The surface of the Bacillaceae YjcQ protein covered by this 85-residue minibinder was mostly helical. It took in a basic stretch at the N-terminus, a neighbouring hydrophobic patch edged with polar side chains, and a helix bearing isoleucine and tryptophan. All structures and binding effects described here were computed, and none was measured.

Target sequence: MNRRKLIFSILKEVEKSEYPTFADYDISKDQYGDIIDLMISNKLVSNASVVRGGRGNKVQMIFLDKAKITLQGLDYLEENNIWLKTYRGLPEVKEWIKLVP

Starting binder: MSKLLEKLLELSKDKPELKEFVQNMLNIIDKIFERLDEKYMSKGIVKSVNQYTKEEFMEAAKELGKEEGITEKDAEIAYEIIYGN

This is the structural model for those sequences.
């Protein structure tokens, strides 16, 4: 799974007020939560959170439904422009994140 | 997208050997970025492709060379394809 493409896709969807799930990307909830935490810590999105708990400190909830892209997130999209023309959205995203740019 | 990459993609439409070459270079580029991304994301840092230096790019390519058969010449060509004018 290409983490750069995954972050790009999440940002594109949040920019459109769409909020993808881990199932949309065919990854585990823990993997998705790790990516969302990375995006939050790098200030690419705001108004998002990951709740962990229970045995093994597993991801319990991912709150993305009020997320907003930040100026840094917009910069990330512009600076990774090799994919701007090839990203087609969630219906094809599972295959897109595996493709060469 | 670099102007060189745009031209190579257009020219490759009717030239199967050029198409194969371009796809191989894009695969090399993707592997190099994945290696660089792993180094920085393990430290909690997310960088765009434009934020890596040529030195970082070439070093990652060298590290991959023994495992993936990527030569220094391939890496120089790949760099020019993604960042060239």
């Amino acid at each position: 799974m290409n983490r750069r493409k995954l972050i790009f896709s999440i940002l594109k969807e949040v920019e459109k007020s769409e909020y993808p799930t881990f199932a949309d990307y065919d990854i585990s909830k823990d993997q998705y939560g790790d990516i969302i935490d990375l995006m939050i810590s790098n200030k690419l999105v705001s108004n998002a959170s990951v709740v962990r708990g229970g045995r093994g400190n597993k991801v319990q909830m991912i709150f993305l439904d009020k997320a907003k892209i930040t100026l840094q997130g917009l910069d990330y999209l512009e600076e990774n422009n090799i994919w701007l023309k090839t990203y087609r959205g969630l219906p094809e995203v599972k295959e897109w994140i595996k493709l060469v740019p | 997208m670099s102007k060189l990459l745009e031209k190579l993609l257009e020219l490759s439409k009717d030239k199967p050997e050029l198409k194969e070459f371009v796809q191989n270079m894009l695969n090399i580029i993707d592997k190099i970025f994945e290696r660089l991304d792993e180094k920085y994301m393990s430290k909690g840092i997310v960088k765009s492709v434009n934020q890596y230096t040529k030195e970082e790019f070439m070093e990652a390519a060298k590290e991959l060379g023994k495992e993936e058969g990527i030569t220094e010449k391939d890496a120089e060509i790949a760099y020019e394809i993604i960042y060239g004018n």

Each round applied one or more swaps to the template, meaning the best design up to that point. Residues of YjcQ are always marked as the target's, and all others belong to the binder.

Round 1 tried L26D+K31R+M41E, which was predicted to leave binding about unchanged. All three sat in helix 2. M41 had rested against target R3 and L38, while glutamate kept only R3. D26 hydrogen-bonded to target W83, and position 31 had no lasting partner either way. The binder shifted and lost the salt bridge from E38 to target R3, so gains and losses may have cancelled. The template stayed.

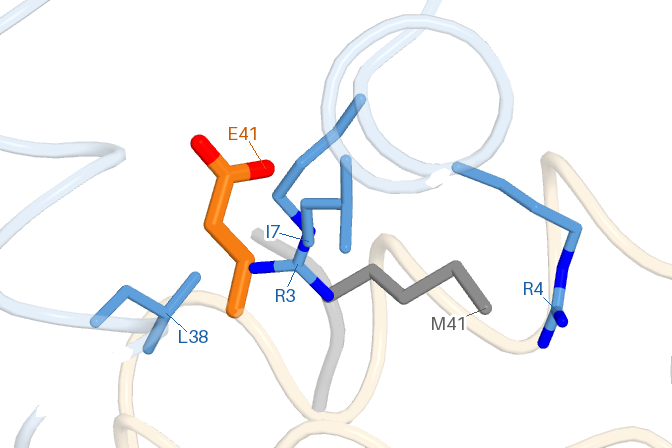
M41E beside target R3, R4, I7 and L38, with the old side chain in gray, the new one in orange and target residues in blue. Only one of the repeated predictions is pictured each time, with dashes for its possible hydrogen bonds; only those that persist from model to model count as bonds in the text.

When V46W+Y52L went in for round 2, the modelled complex was far weaker. In the loop after helix 2, V46 had nestled among target I7, L38, N42 and Y76, and Y52 had hydrogen-bonded to target R4. The variant could not be placed reliably on the target. Tryptophan may have been too bulky for the patch, but leucine also removed a hydrogen-bonding group, so neither could be blamed alone.

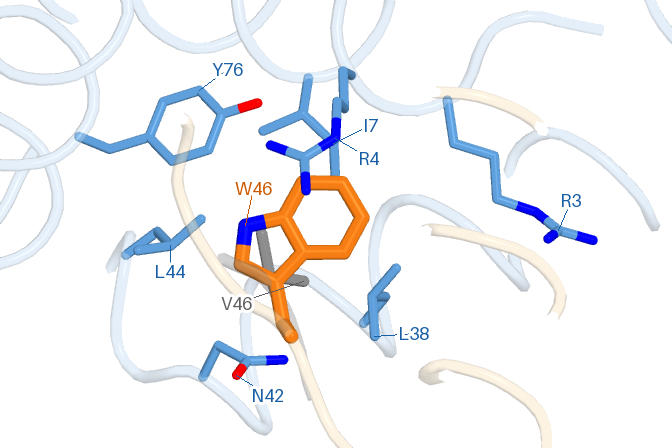
V46W among target I7, L38, N42, L44 and Y76.

With E38D in round 3, the binder was expected to hold the target more avidly. Both acids formed a salt bridge from helix 2 to target R3, and hydrogen bonds from M1 and D30 were actually lost. A shorter side chain may have cost less to immobilize, but the contacts did not explain the gain. This became the template.

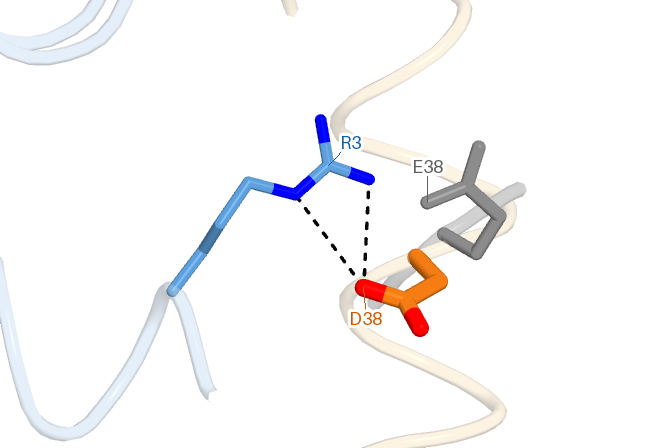
E38D next to target R3.

Round 4 made S42D, which was predicted to give a better binder. The serine, late in helix 2, had lacked a consistent partner, whereas aspartate formed a salt bridge with target R3. N27 and D30 also settled against target V100 and P101, although D30 lost its bridge to target K5. Offering the arginine another carboxylate was the likely benefit, and the swap was carried forward.

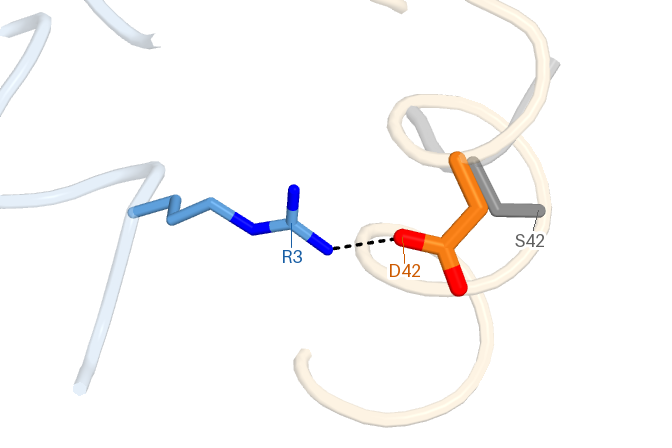
S42D next to target R3.

Once E6I+D37N was introduced in round 5, the computed complex was weaker. D37 in helix 2 had both lain against target R4 and paired with its charge, and the neutral amide preserved only the packing. I6 in helix 1 merely brushed target V100, where glutamate had made no regular contact. The lost salt bridge seemed the likelier cause, though it was not tested separately.

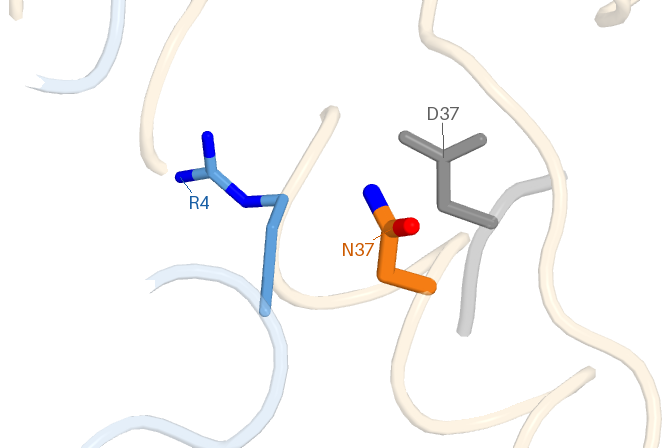
D37N next to target R4.

Carrying M1S+V49I in round 6, the binder was expected to bind much as before. Serine gave up the N-terminal methionine's contacts with target I82 and K85. In the loop, V49 had touched target R4 and W83, and isoleucine retained only W83. Those contacts were apparently dispensable or offset here, and neither swap was kept.

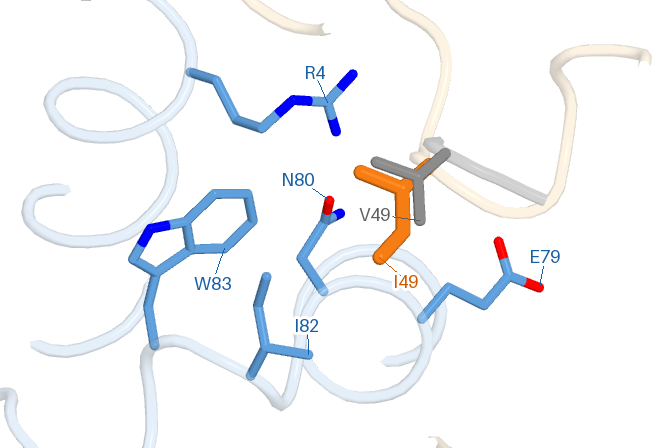
V49I among target R4, E79, N80, I82 and W83.

Round 7 combined D38E+V49I+I82V and was predicted to improve on the template. Restoring glutamate at 38 left only a glancing contact with target R3. I49 now lay against target R4 and E79, while the smaller V82 in helix 4 withdrew from target W83 and hardly reached target I82. Elsewhere, I29 met target I82 and D30 gained a backbone hydrogen bond to target N2. The trio may have let helix 2 seat better, but no single swap could be credited. All three entered the template.

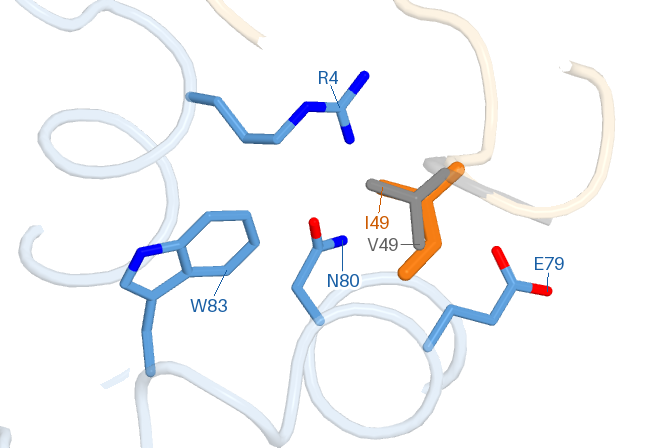
V49I with target R4, E79, N80 and W83.

When round 8 introduced M1Q+L5H+E34Q, the modelled complex was about as tight as before. Q1 let go of target N81 and K85, and H5 in helix 1 traded target I82 and K85 for W83. In helix 2, Q34 hydrogen-bonded to the backbone of target M1 instead of target N2. The binder moved, bringing V22 and L26 onto the target, which perhaps compensated. The template was retained.

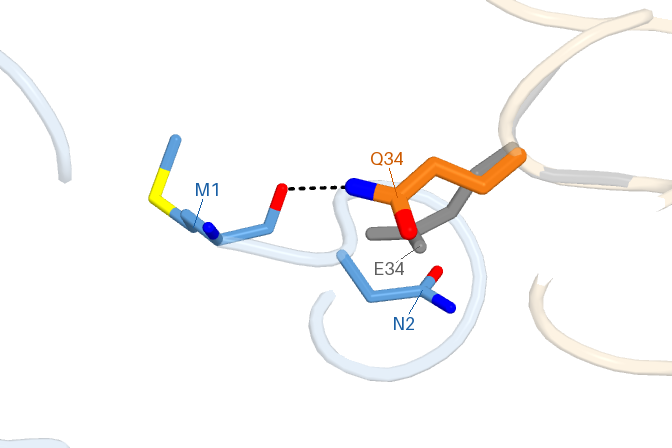
E34Q near target M1 and N2, with the old binder superimposed on the new pose.

With M1D+E38N+V82I in round 9, the binder was expected to bind less avidly. D1 lost the methionine's contacts with target N81 and K85, N38 hydrogen-bonded to target R3, and position 82 still only grazed target I82. Losing M1 had been tolerated in other combinations, so the disappearance of hydrogen bonds from D30 and E34 to target N2 may have mattered more.

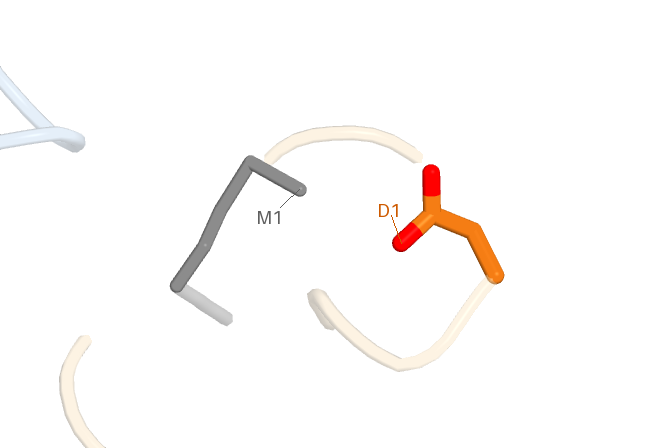
M1D with the old binder superimposed on the new pose and no target residue near enough to draw.

Round 10 brought E6A+I29V+E38D, predicted to make a poorer binder. A6 lost a faint contact with target K85, and V29 in helix 2 moved from target I82 to W83 as the binder repositioned. D38 regained the salt bridge to target R3, but D30 lost contacts with target N2 and K5. The swap that had helped in round 3 thus brought no net benefit with these companions on this template.

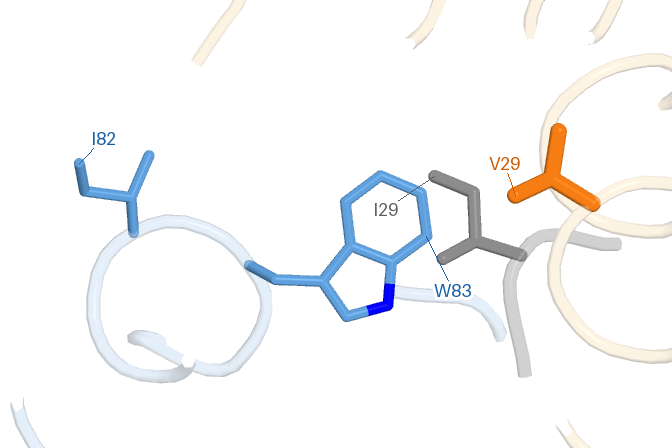
I29V beside target I82 and W83.

After E6Y alone in round 11, the computed complex was weaker. Tyrosine, like glutamate, only skimmed target K85. The binder nevertheless shifted, with I49 reaching target N80 and E34 losing its hydrogen bond to the backbone of target N2. An acid at position 6 may have offered a loose attraction to the lysine, though the direct contacts explained little.

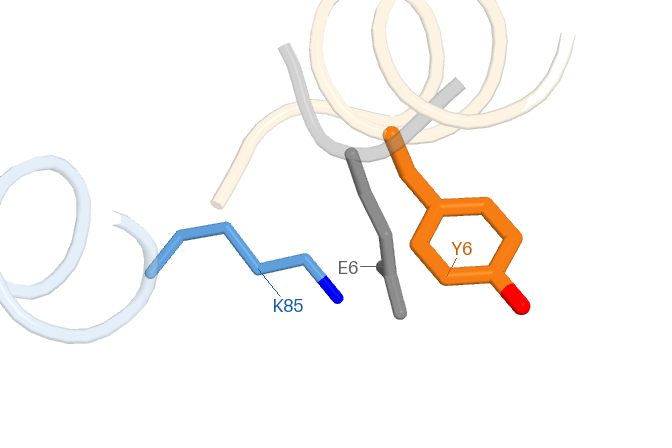
E6Y near target K85.

Given S2Y+L5N+F33M in round 12, the binder was expected to hold on far less avidly. L5 had leaned on target I82 and K85, and F33 in helix 2 on target W83. Neither replacement kept a stable contact, and position 2 had none before or after. The binder slid toward target Y87, W96 and V100, plausibly because it had lost its hydrophobic grip around target I82 and W83.

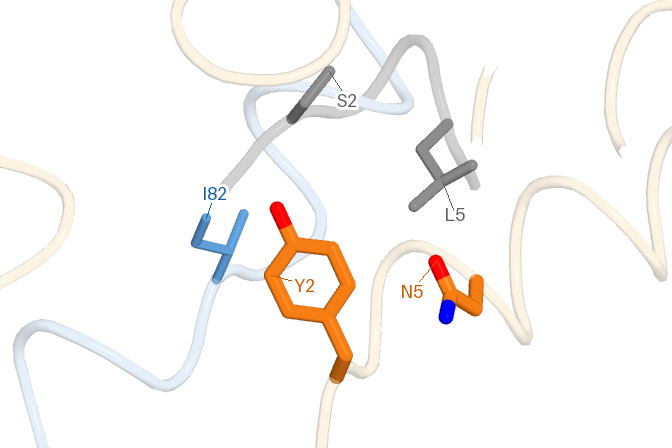
S2Y+L5N near target I82, with the old binder superimposed on the new pose.

Round 13 tested Q23V+V82W, which was predicted to bind worse than the template. V23 in helix 2 found target L90, where glutamine had had no partner, and W82 covered target I82 and W83, which valine had scarcely approached. However, the binder moved, and both L5 and I29 came off target I82. The new contacts seemed to have displaced more useful ones.

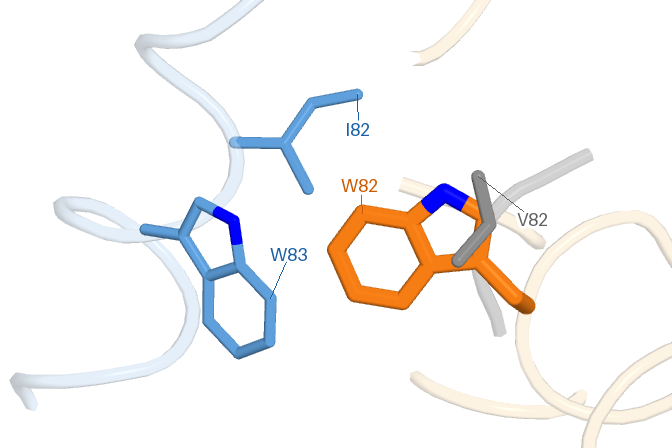
V82W beside target I82 and W83.

When V46I+N50D was introduced in round 14's place of the same loop, the outcome is described below.

Round 14 introduced V46P, and the modelled complex was far weaker. Valine had fitted against target L38, N42 and Y76 and made a backbone hydrogen bond to target N42. Proline lost all of these and lay against target R3 and R4 instead, while M41 came off target L38. Proline has no backbone NH and restricts the chain's shape, either of which could have unseated the loop.

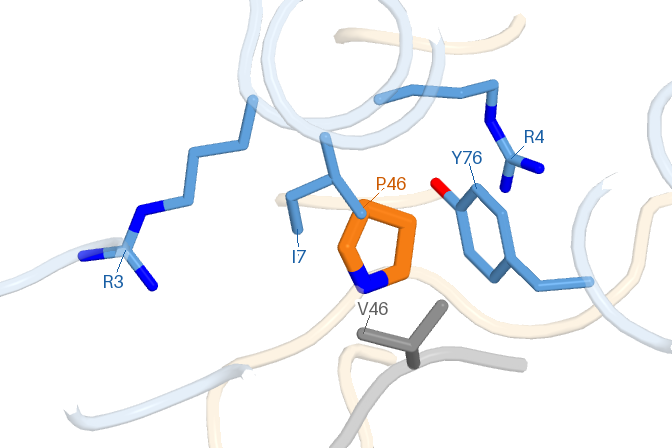
V46P near target R3, R4, I7 and Y76, with the old binder superimposed on the new pose.

With V46I+N50D in round 15, the binder was expected to bind more avidly. I46 preserved valine's packing and its backbone hydrogen bond to target N42, while D50, in the same loop, dropped a marginal contact with target E79. In helix 2, K31 gained a hydrogen bond to the backbone of target V100, and E34 engaged both the backbone and the charge of target R3. Isoleucine may have filled the patch better, or the added acid may have suited the basic surface. Both swaps joined the template.

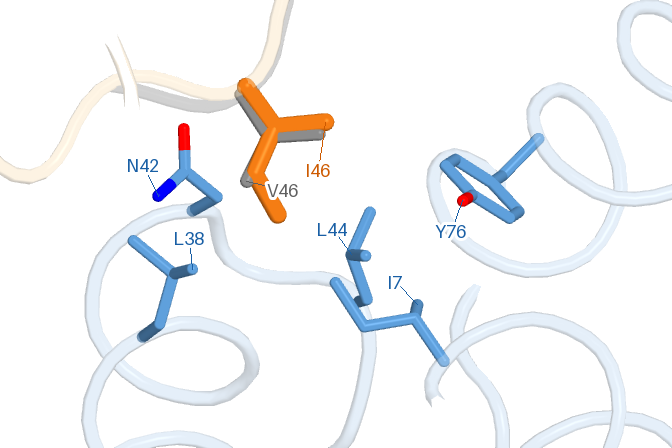
V46I among target I7, L38, N42, L44 and Y76.

Round 16 applied L9I+K31R+E34K, predicted to leave a far poorer binder. K34 lost the glutamate's bonds to target R3 and only brushed target M1, and R31 lost the lysine's hold on target V100 and P101. As the binder shifted, position 9 in helix 1 moved from target K85 to T86 and V93. Reversing a charge beside the target's basic N-terminus was a plausible cause, though not an isolated one.

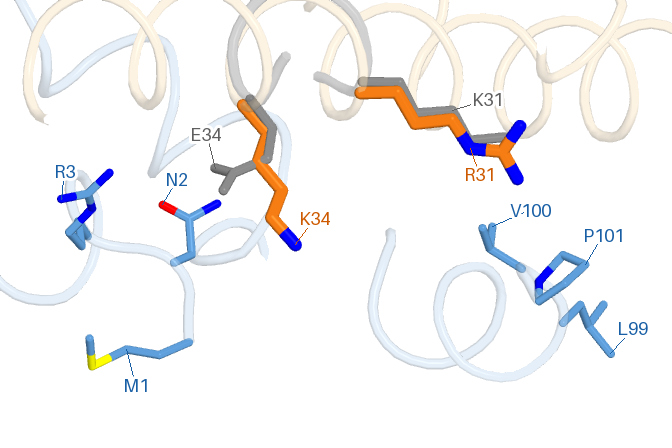
E34K+K31R with target M1, N2, R3, L99, V100 and P101.

When E6K+D42E went in for round 17, the computed complex was much weaker. E42 failed to keep the aspartate's salt bridge with target R3 despite having the same charge, which suggested that side-chain length mattered. K6 lost the light touch on target K85 and may have been repelled by it. Extra packing by I46 and I49 did not make up the difference.

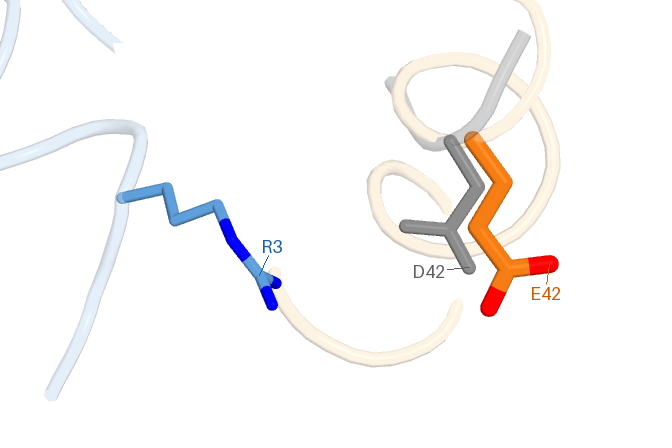
D42E next to target R3.

With D30Y in round 18, the binder was expected to bind far less avidly. From helix 2, the aspartate had made a salt bridge with target K5, a hydrogen bond to target W83 and a backbone hydrogen bond to target N2. Tyrosine replaced that network with packing against target Y87, and the binder was displaced. A small acid apparently suited this polar junction much better than a large neutral ring.

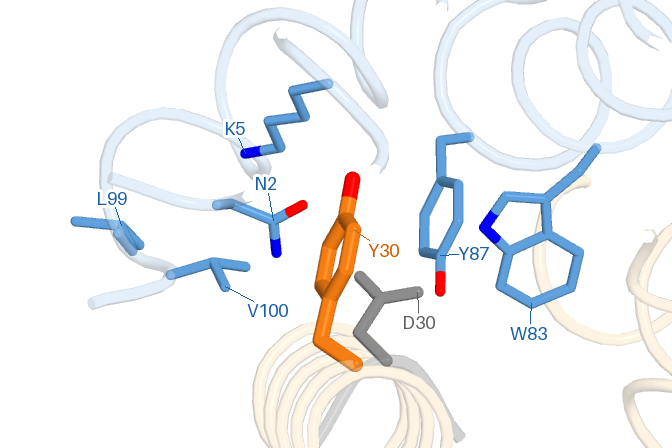
D30Y among target N2, K5, W83 and Y87.

Round 19 made L5M, which was predicted to give a much poorer binder. Leucine had rested on target I82, whereas methionine found no lasting contact, and D30 and K31 lost hydrogen bonds to target N2 and V100. Both side chains are hydrophobic, so leucine's branched shape may have mattered on this template. Histidine had been tolerated in round 8, but with other swaps and a different pose.

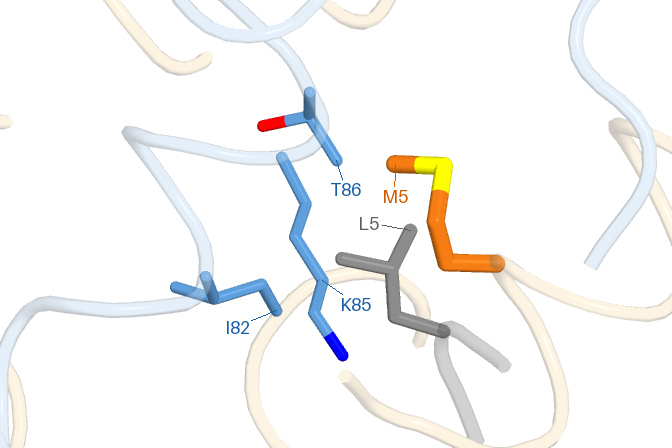
L5M near target I82, K85 and T86.

The best design overall came from round 15 and was predicted to bind far better than the start. It carried S42D+V46I+V49I+N50D+I82V, with position 38 back at its original glutamate.

Final binder: MSKLLEKLLELSKDKPELKEFVQNMLNIIDKIFERLDEKYMDKGIIKSIDQYTKEEFMEAAKELGKEEGITEKDAEIAYEIVYGN

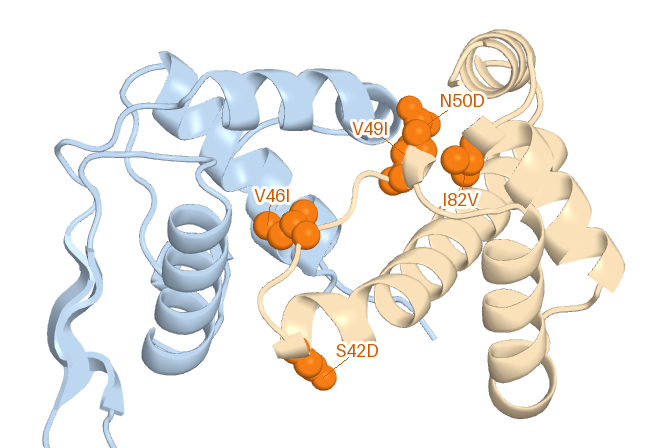
The whole final complex, with the target in pale blue, the binder in pale orange and side chains that differ from the start as orange spheres.

The predictions favored an acidic face on helix 2 opposite the target's basic N-terminus: D30 for target K5, E34 and D42 for target R3, and D37 for target R4. They also favored a medium-sized, branched hydrophobic residue at 46, sitting on target L38 and Y76 with its backbone bonded to target N42, supported by M41 and I49. Toward the other side of the site, L5 and F33 supplied nonpolar cover for target I82 and W83, while the preferred residue at 38 seemed to depend on its surroundings.

Single swaps argued against proline at 46, tyrosine at 6 or 30, and methionine at 5. With less certainty, combined swaps argued against tryptophan at 46 or 82, neutralizing D37, lengthening D42 and putting lysine at 6 or 34. New contacts that came with a shift of the whole binder never improved predicted binding.